# Side-chain changes in a minibinder against Mu-like prophage protein gp36

The target was the bacterial Mu-like prophage protein gp36.

Target sequence: MNYTIKQIEDAIILALAPVATSQGGVVKTLGSYEGQFEETVDAVNQSISICPAVLVTYLGSVFTPAGAPLFDRVLRFALLHASSNLKSETKRRQDGYALLDTTKALLNNKTLGLDITPLIIERESIVATSRKLTIFSAEYKTSFLEDAGAY

Starting minibinder: MTLLDEVIEFVDRLYKRGVTDFLDSYEIFKKEFGDREDKSESALKQLLYIGRRIYGDQRGISFFAQ

Modelled complex:
Amino acid sequence: MNYTIKQIEDAIILALAPVATSQGGVVKTLGSYEGQFEETVDAVNQSISICPAVLVTYLGSVFTPAGAPLFDRVLRFALLHASSNLKSETKRRQDGYALLDTTKALLNNKTLGLDITPLIIERESIVATSRKLTIFSAEYKTSFLEDAGAY
Amino acid sequence: MTLLDEVIEFVDRLYKRGVTDFLDSYEIFKKEFGDREDKSESALKQLLYIGRRIYGDQRGISFFAQ
């Protein structure tokens, strides 16, 4: 079965549901990255208002032939983990660490109920920091056999 | 022993015999596994692909051309 990017992204967001405040967690904003951290005059205040946030973005695919019309498709996704604390930079940083640990426990080595290879984390990194906002990224790899003949 | 474990063992047997092409592997795979599961051809191909990927990743083997 050829998965769409959206199907895999939606499965990631669903697996992350326990972090959401609606499910008793601490994450106010869980969803797809749609440019919420764009650098505009008001971007910092808007970014702070959605924190704590976990946002999922697609990074791309590499296709390697597996015998026409079949392809080994390797996909990568990143989770952006945003935290803010206007009174304590130490607590802001520690909250970011906790978000990273929590999302990893939910996603790493998981298939998310799909016929894909388990998501395997490849990288954690700091993306942005200011005196009010810290953003960490966690990057995951998965793969499936894409059939170009099925289109 | 799970179905996936059996598939990984199958991949090991074929790799040790030098059968590494995906489609060649699939023709043998469907003869051994095709009747065990009520799975479509697409689902069987995915199962073999997943087993090959896990086997190769665990052993540092790349089955697919770059």
């Amino acid at each position: 079965m050829n998965y769409t990017i959206k199907q895999i992204e939606d499965a990631i967001i669903l697996a992350l549901a326990p972090v959401a405040t609606s499910q008793g967690g601490v994450v106010k904003t869980l969803g797809s990255y749609e440019g919420q951290f764009e650098e505009t005059v008001d971007a910092v205040n808007q970014s702070i208002s959605i924190c704590p946030a976990v946002l999922v973005t697609y990074l791309g695919s590499v296709f390697t032939p597996a015998g026409a019309p079949l392809f080994d498709r390797v996909l990568r996704f990143a989770l952006l983990h945003a935290s803010s604390n206007l009174k304590s930079e130490t607590k802001r940083r520690q909250d970011g660490y906790a978000l990273l640990d929590t999302t990893k426990a939910l996603l790493n080595n998981k298939t998310l109920g799909l016929d894909i290879t388990p998501l395997i984390i490849e990288r954690e990194s700091i993306v942005a920091t200011s005196r009010k906002l810290t953003i960490f990224s966690a990057e995951y790899k998965t793969s499936f056999l894409e059939d170009a003949g099925a289109y | 022993m799970t179905l996936l474990d059996e598939v990984i063992e199958f991949v090991d047997r074929l790799y040790k015999r030098g059968v590494t092409d995906f489609l060649d592997s699939y023709e043998i795979f469907k003869k051994e596994f095709g009747d065990r599961e009520d799975k479509s051809e697409s689902a069987l191909k995915q199962l073999l692909y997943i087993g090959r990927r896990i086997y190769g990743d665990q052993r540092g083997i790349s089955f697919f051309a770059q």

All structures and changes in binding described here were predicted by computation, and none was measured.

Step 1. The starting design, which served as the first running best, received Q46I, I50K and Q66Y. In helix 3 of the binder, Q46 had packed against target L145 and hydrogen-bonded to its backbone, while I50 had rested on target D115 and I116. Q66, the binder's last residue, had no steady contact. For this variant, the interface was predicted to bind about as well as before, and the starting design was retained. The binder, however, adopted a different pose. I46 lay against target Y33, F37, L80 and I135, K50 hydrogen-bonded to target T57, and Y66 met target I126 and T129. The new nonpolar groups may have favored this other surface, so the tie said little about their fit at the original site.

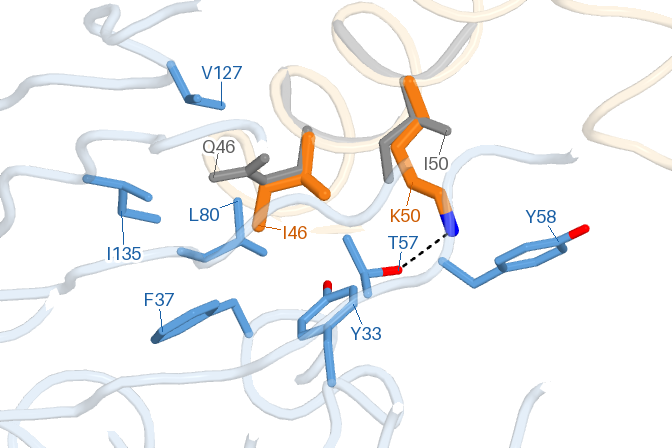
Q46I and I50K in superimposed designs near target Y33, F37, T57, L80 and I135, with old side chains gray, new ones orange and target residues blue. Throughout, dashed lines are the polar contacts of just the one model drawn; the discussion ignores those that don't recur across predictions.

Step 2. The changes were L23K, I50R and G51A. Binder L23, in helix 2, had packed against target G67, and I50 against target D115 and I116; neighboring G51 had no regular partner. According to the prediction, the variant bound the target worse than the running best, and it was set aside. It could not be placed on the target with confidence. Exchanging two nonpolar side chains for long, charged ones may have disturbed their packing, but the effects of the three changes could not be separated.

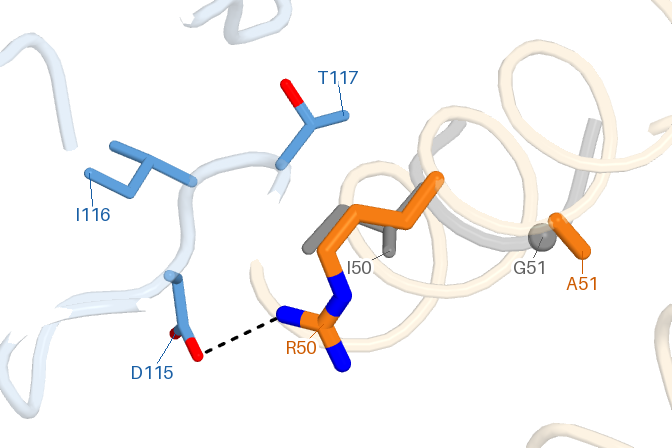
I50R and G51A, shown with target D115, I116 and T117.

Step 3. L23V, Y49F and F64I were made together. Besides L23 on target G67, these involved binder Y49 in helix 3, which hydrogen-bonded to target D72 and S143 and packed against them, F144 and L145. Binder F64, in the loop after that helix, lay on target T64, A66 and D72. Against the running best, this combination likely lost on binding by a wide margin, and it was dropped. No reliable pose emerged. Phenylalanine lacks tyrosine's hydrogen-bonding hydroxyl, and valine and isoleucine are smaller than the residues they replaced, so both polar and packing contacts may have suffered.

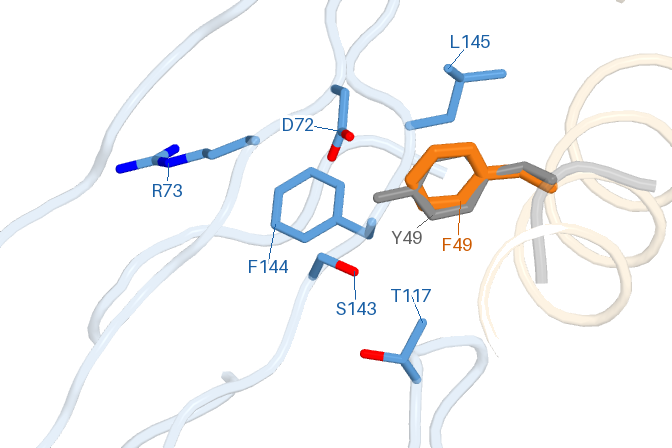
Y49F, shown with target D72, R73, T117, S143, F144 and L145.

Step 4. The single change S62D altered a binder loop residue that had no steady contact with the target. Relative to the running best, S62D made the predicted interaction stronger, and this variant became the new running best. D62 found no lasting partner either. Elsewhere, binder Q46 gained a hydrogen bond to the backbone of target D115 and stopped packing against target L145. The aspartate may have acted indirectly, through the shape of the loop or the seating of the binder, but its own contacts did not explain the gain.

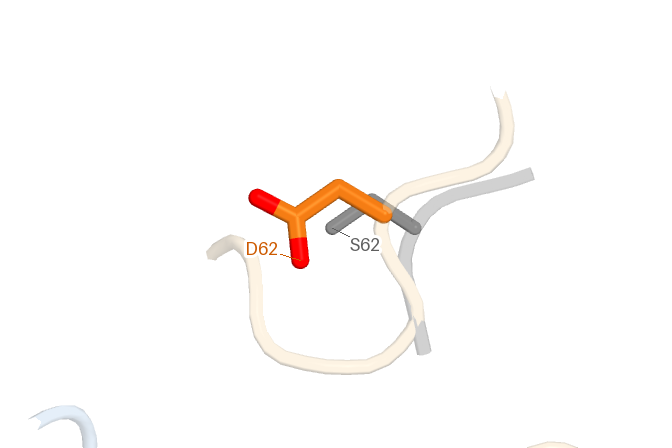
S62D, with no target residue near enough to be drawn.

Step 5. F22L, Y49Q and R53F were introduced next. Binder F22, in helix 2, had packed against target L70 and L145. Y49 had hydrogen-bonded to target D72 and S143, and R53, a helical turn away, had formed a salt bridge with D72 while leaning on target T117. By the model's estimate, the mutant should have bound far less avidly than the running best, so it was discarded. Its position on the target was uncertain. A plausible reading was that F22 and Y49 had given up broad aromatic surfaces just as target D72 lost its positive partner, though no single change could be blamed.

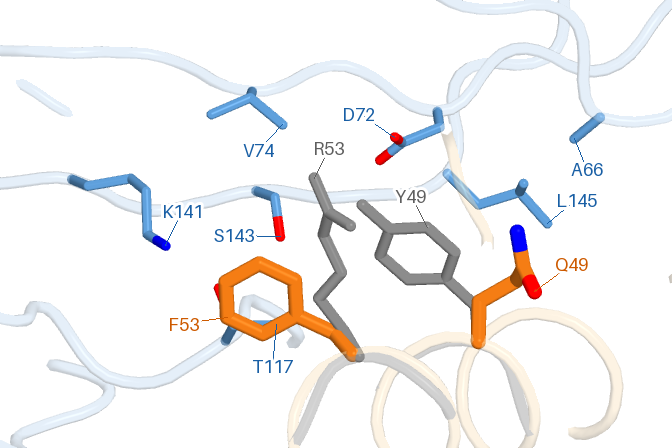
Y49Q and R53F in superimposed designs, shown with target A66, D72, T117, S143 and L145.

Step 6. Y49E, I50N and I54Y all fell in helix 3 of the binder. Y49 had lain against target D72 and S143 through L145, I50 against target D115 through T117, and I54 against target P118. For this variant, the modelled interface bound much worse, and the running best stood. The prediction offered no dependable arrangement of the two proteins. Glutamate at 49 would have brought a negative charge toward target D72, a possible source of repulsion, while the other changes altered the size and polarity of the adjoining nonpolar patch.

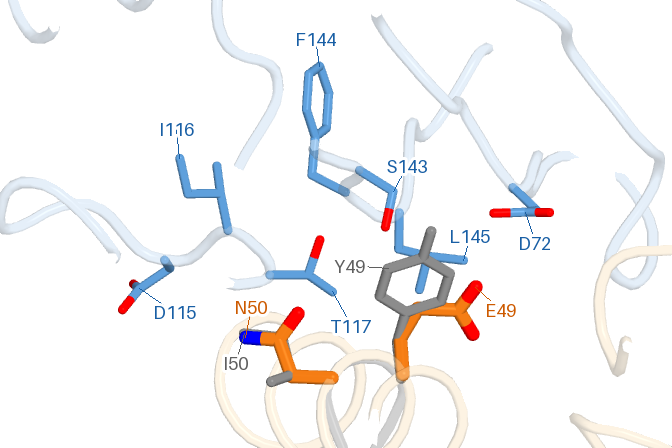
Y49E and I50N in superimposed designs, shown with target D72, D115, I116, T117 and S143.

Step 7. I28A shortened a side chain in binder helix 2 that made no persistent contact with the target. According to the prediction, the I28A variant bound essentially no differently from the running best, which was kept. A28 also stayed clear of the target, although binder F22 picked up a contact with target A66. The bulk of residue 28 seemed to matter little to the interface.

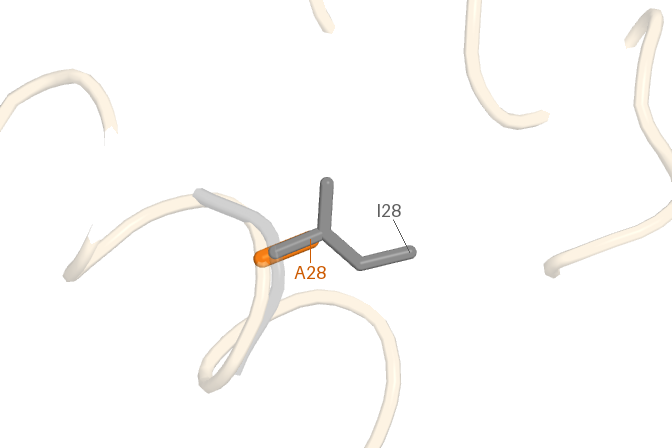
I28A, with no target residue in drawing range.

Step 8. This step combined L23E, S40T and I50R. Binder L23 had touched target G67, I50 had covered target D115, I116 and T117, and the loop residue S40 had no steady partner. Against the running best, the trio likely lost heavily on binding, and it was not adopted. No trustworthy pose was found. As in step 2, a charge at 23 accompanied arginine at 50. Glycine has no side chain to pair with a charge, so target G67 may have suited a nonpolar neighbor better, but the arginine or threonine could also have contributed.

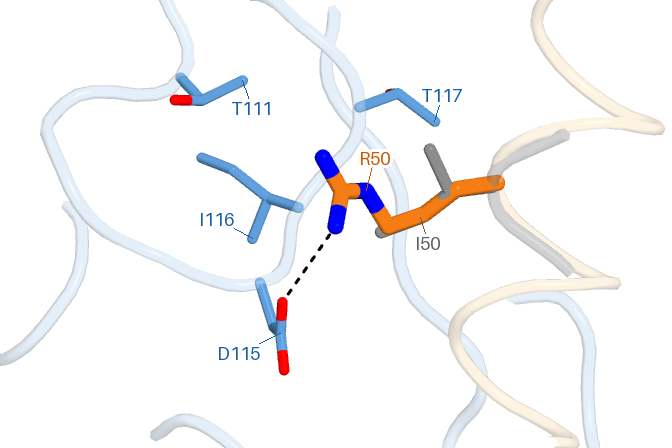
I50R, shown with target T111, D115, I116 and T117.

Step 9. The changes were F22S, Q46M and R53K. Binder F22 had rested on target L70 and L145. Q46 had hydrogen-bonded to the backbone of target D115 and L145 and packed against D115 and F144, while R53 had paired with target D72. Relative to the running best, these changes made the computed interaction far weaker, and they were rejected. The binder's placement was left in doubt. Serine could hardly have covered two leucines as phenylalanine did, and methionine lacked glutamine's hydrogen-bonding amide. Lysine preserved the positive charge, and its separate effect could not be read from this step.

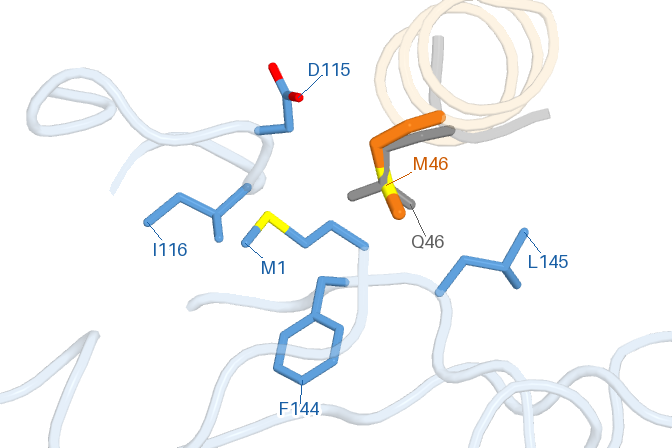
Q46M, shown with target M1, D115, I116, F144 and L145.

Step 10. L23M, R53F and D57M were tested together. Binder L23 had packed on target G67, while R53 and D57, both in helix 3, had formed salt bridges with target D72 and K141, respectively. The mutant was expected to bind much less avidly than the running best and was not carried forward. The model did not settle on a convincing pose. Nonpolar residues at 53 and 57 could not have paired with those target charges, which may have accounted for part of the loss.

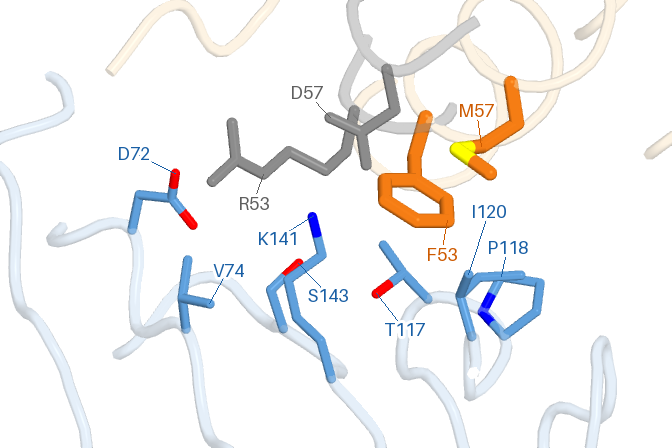
R53F and D57M, shown with target D72, V74, T117, P118 and K141.

Step 11. L23M was now combined with I54E and D57A. The original binder residues had touched target G67, P118 and K141, in that order. For this variant, the interface was predicted to bind worse, leaving the running best unchanged. M23 only grazed target A66, G67 and L70, neither E54 nor A57 held a steady contact, and binder I50 no longer packed against target D115. The decline probably reflected a general loosening, including the loss of nonpolar cover on the ring of target P118.

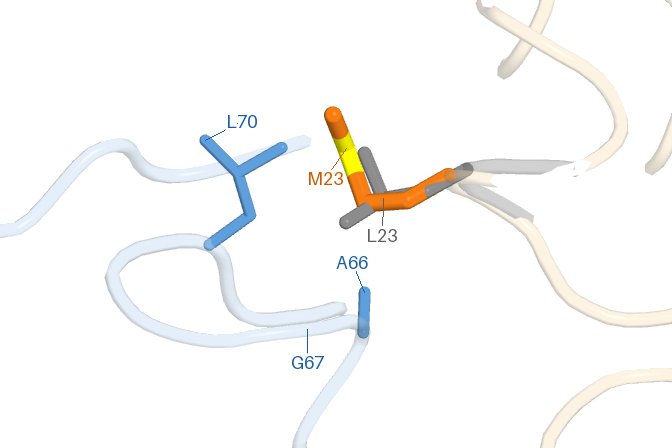
L23M, shown with target A66, G67 and L70.

Step 12. I50K was made alone, replacing the binder isoleucine that lay across target D115, I116 and T117. According to the prediction, this variant bound about as well as the running best, and isoleucine was retained. K50 formed a salt bridge with target D115 and still packed against I116, but no longer against T117. The new charge pair apparently offset the reduced packing. Position 50 could therefore accept a positive charge, which cautioned against blaming that charge alone in steps 2 and 8.

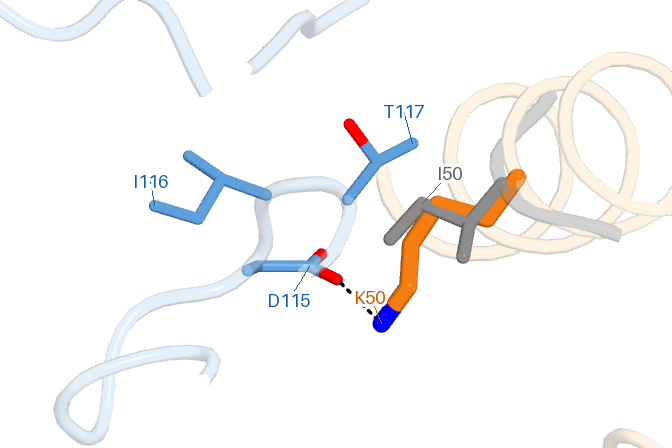
I50K, shown with target D115, I116 and T117.

Step 13. I28A, E41D and I54L were introduced together. Binder I28 and E41, in helices 2 and 3, had no lasting target contacts, whereas I54 had packed against target P118. Against the running best, the combination likely won on binding, and all three changes were carried forward. A28 and D41 remained out of steady contact, and L54 kept the packing on P118. Binder K45 gained a contact with target L70, while the salt bridge from binder D57 to target K141 disappeared and so seemed dispensable. Leucine may have fitted the proline or the helix better. I28A had been neutral alone, but the gain could not be assigned to any one change.

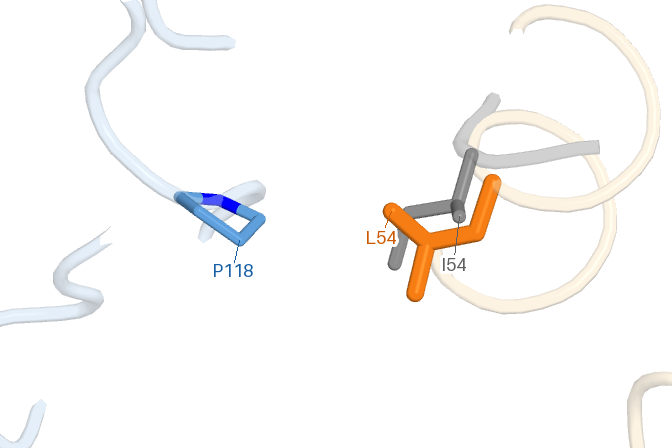
I54L, shown with target P118.

Step 14. L54F put an aromatic ring in place of the binder leucine that touched target P118. Relative to the running best, L54F made the predicted interaction weaker, so leucine stayed. F54 still packed against P118, and the contacts alone did not explain the decline. The larger, stiffer side chain may have fitted less comfortably while reaching no additional partner.

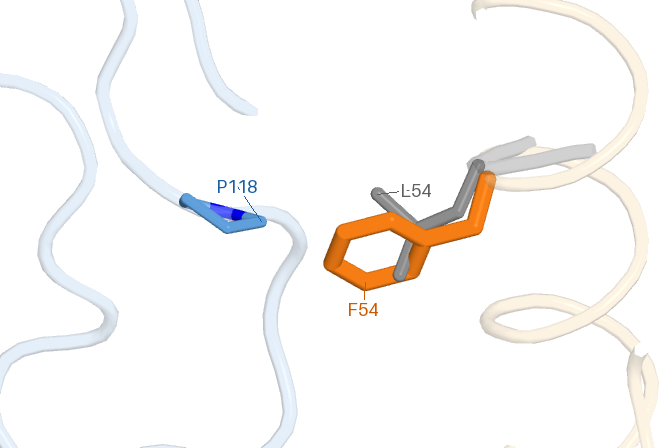
L54F, shown with target P118.

Step 15. R53K changed the binder residue that formed a salt bridge with target D72 and packed against target T117. In the model, the R53K mutant bound more avidly than the running best, and it took over that role. K53 preserved both interactions, and binder Y49 gained a hydrogen bond to the backbone of target F144. Lysine's smaller charged tip may have allowed the neighboring tyrosine to settle more favorably. This result suggested that the loss in step 9 had come from the accompanying changes.

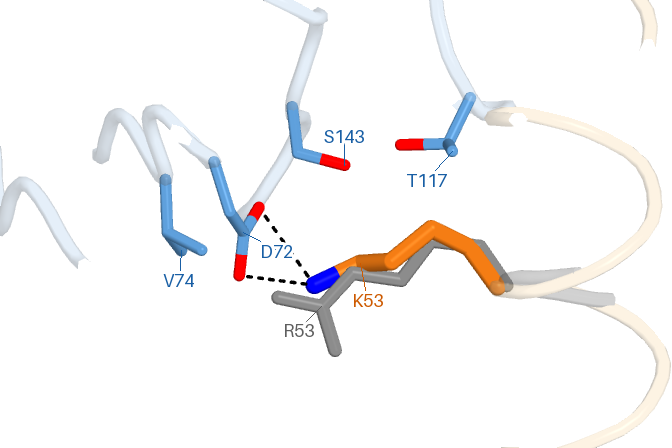
R53K, shown with target D72, V74, T117 and S143.

Step 16. E27A removed a negative charge from binder helix 2, at a position with no regular target contact. For the E27A variant, the computed interface bound about the same, and the change was not kept. A27 was likewise out of contact, consistent with a position that contributed little to recognition.

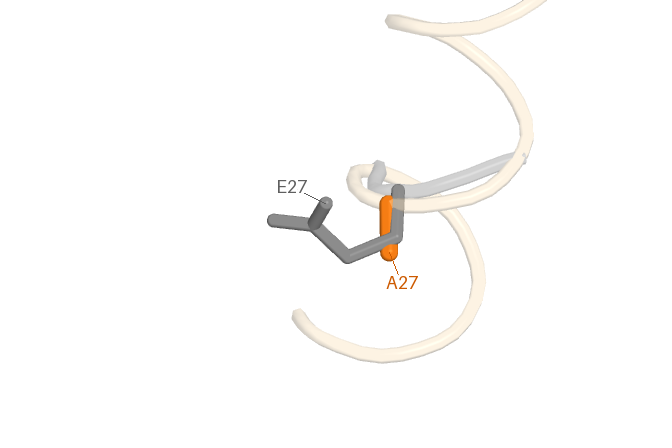
E27A, with no target residue close enough to appear.

Step 17. Q46M was tested by itself. Binder Q46 had hydrogen-bonded to the backbone of target D115 and L145 and packed against D115 and F144. According to the prediction, the Q46M variant bound far worse than the running best, and glutamine was kept. M46 packed against target D115, I116, F144 and L145, but the hydrogen bonds were gone, and binder I50 lost its contact with I116. In this pose, broader nonpolar contact apparently could not compensate for leaving the target's backbone groups without their partner.

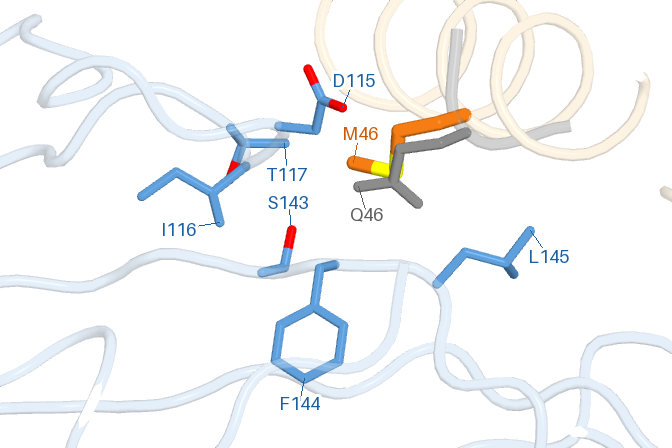
Q46M, shown with target D115, I116, T117, S143, F144 and L145.

Step 18. F64R replaced the binder loop phenylalanine that lay on target T64, A66 and D72. Against the running best, F64R likely lost a great deal on binding, and it was rejected. The variant had no well-defined pose. Although arginine might in principle have paired with target D72, this surface seemed to need the flat, nonpolar ring more than another positive charge.

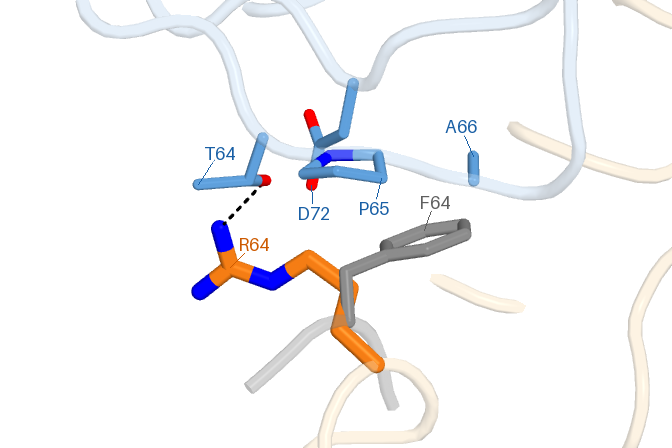
F64R, shown with target T64, P65, A66 and D72.

The best design overall was the one from step 15, carrying I28A, E41D, R53K, I54L and S62D. It was predicted to bind far better than the starting design, and its interface was modelled with confidence.

Final minibinder: MTLLDEVIEFVDRLYKRGVTDFLDSYEAFKKEFGDREDKSDSALKQLLYIGRKLYGDQRGIDFFAQ

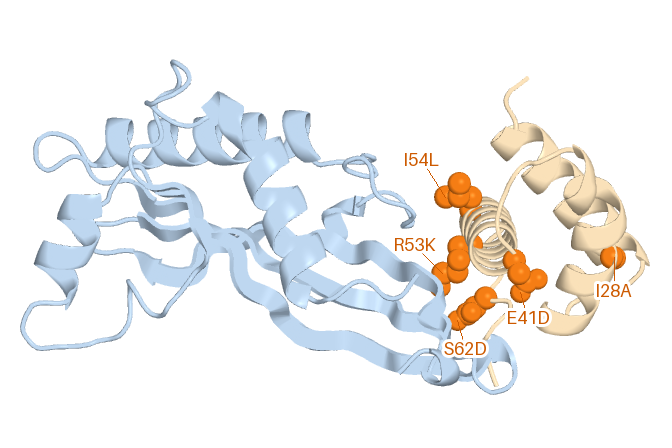
The whole final complex, with the target pale blue, the binder pale orange and the side chains that differ from the start as orange spheres.

The predictions favored an interface centered on binder helix 3. Position 46 called for glutamine, bonding to the backbone of target D115 and L145. Position 53 did best with lysine, paired with target D72, and position 54 with a medium-sized aliphatic residue such as leucine against target P118. Position 50 accepted isoleucine or lysine beside target D115 and I116. Y49 joined target D72 to the S143 through L145 segment, although it was never changed alone, so the case for tyrosine rested on its contacts and on combined changes.

Around that helix, the predictions favored phenylalanine at binder position 64, over target T64, A66 and D72. With less direct evidence, they also favored keeping F22 on target L70 and L145, and L23 on target G67. Binder S42 added a hydrogen bond to the backbone of target M1. Aspartate at 62 helped for unclear reasons, despite ending up near the like charge of target D72. The clearest changes to avoid were methionine at 46, arginine at 64 and, less severely, phenylalanine at 54. Combinations that removed the tyrosine at 49 or the positive charge at 53 also consistently weakened predicted binding.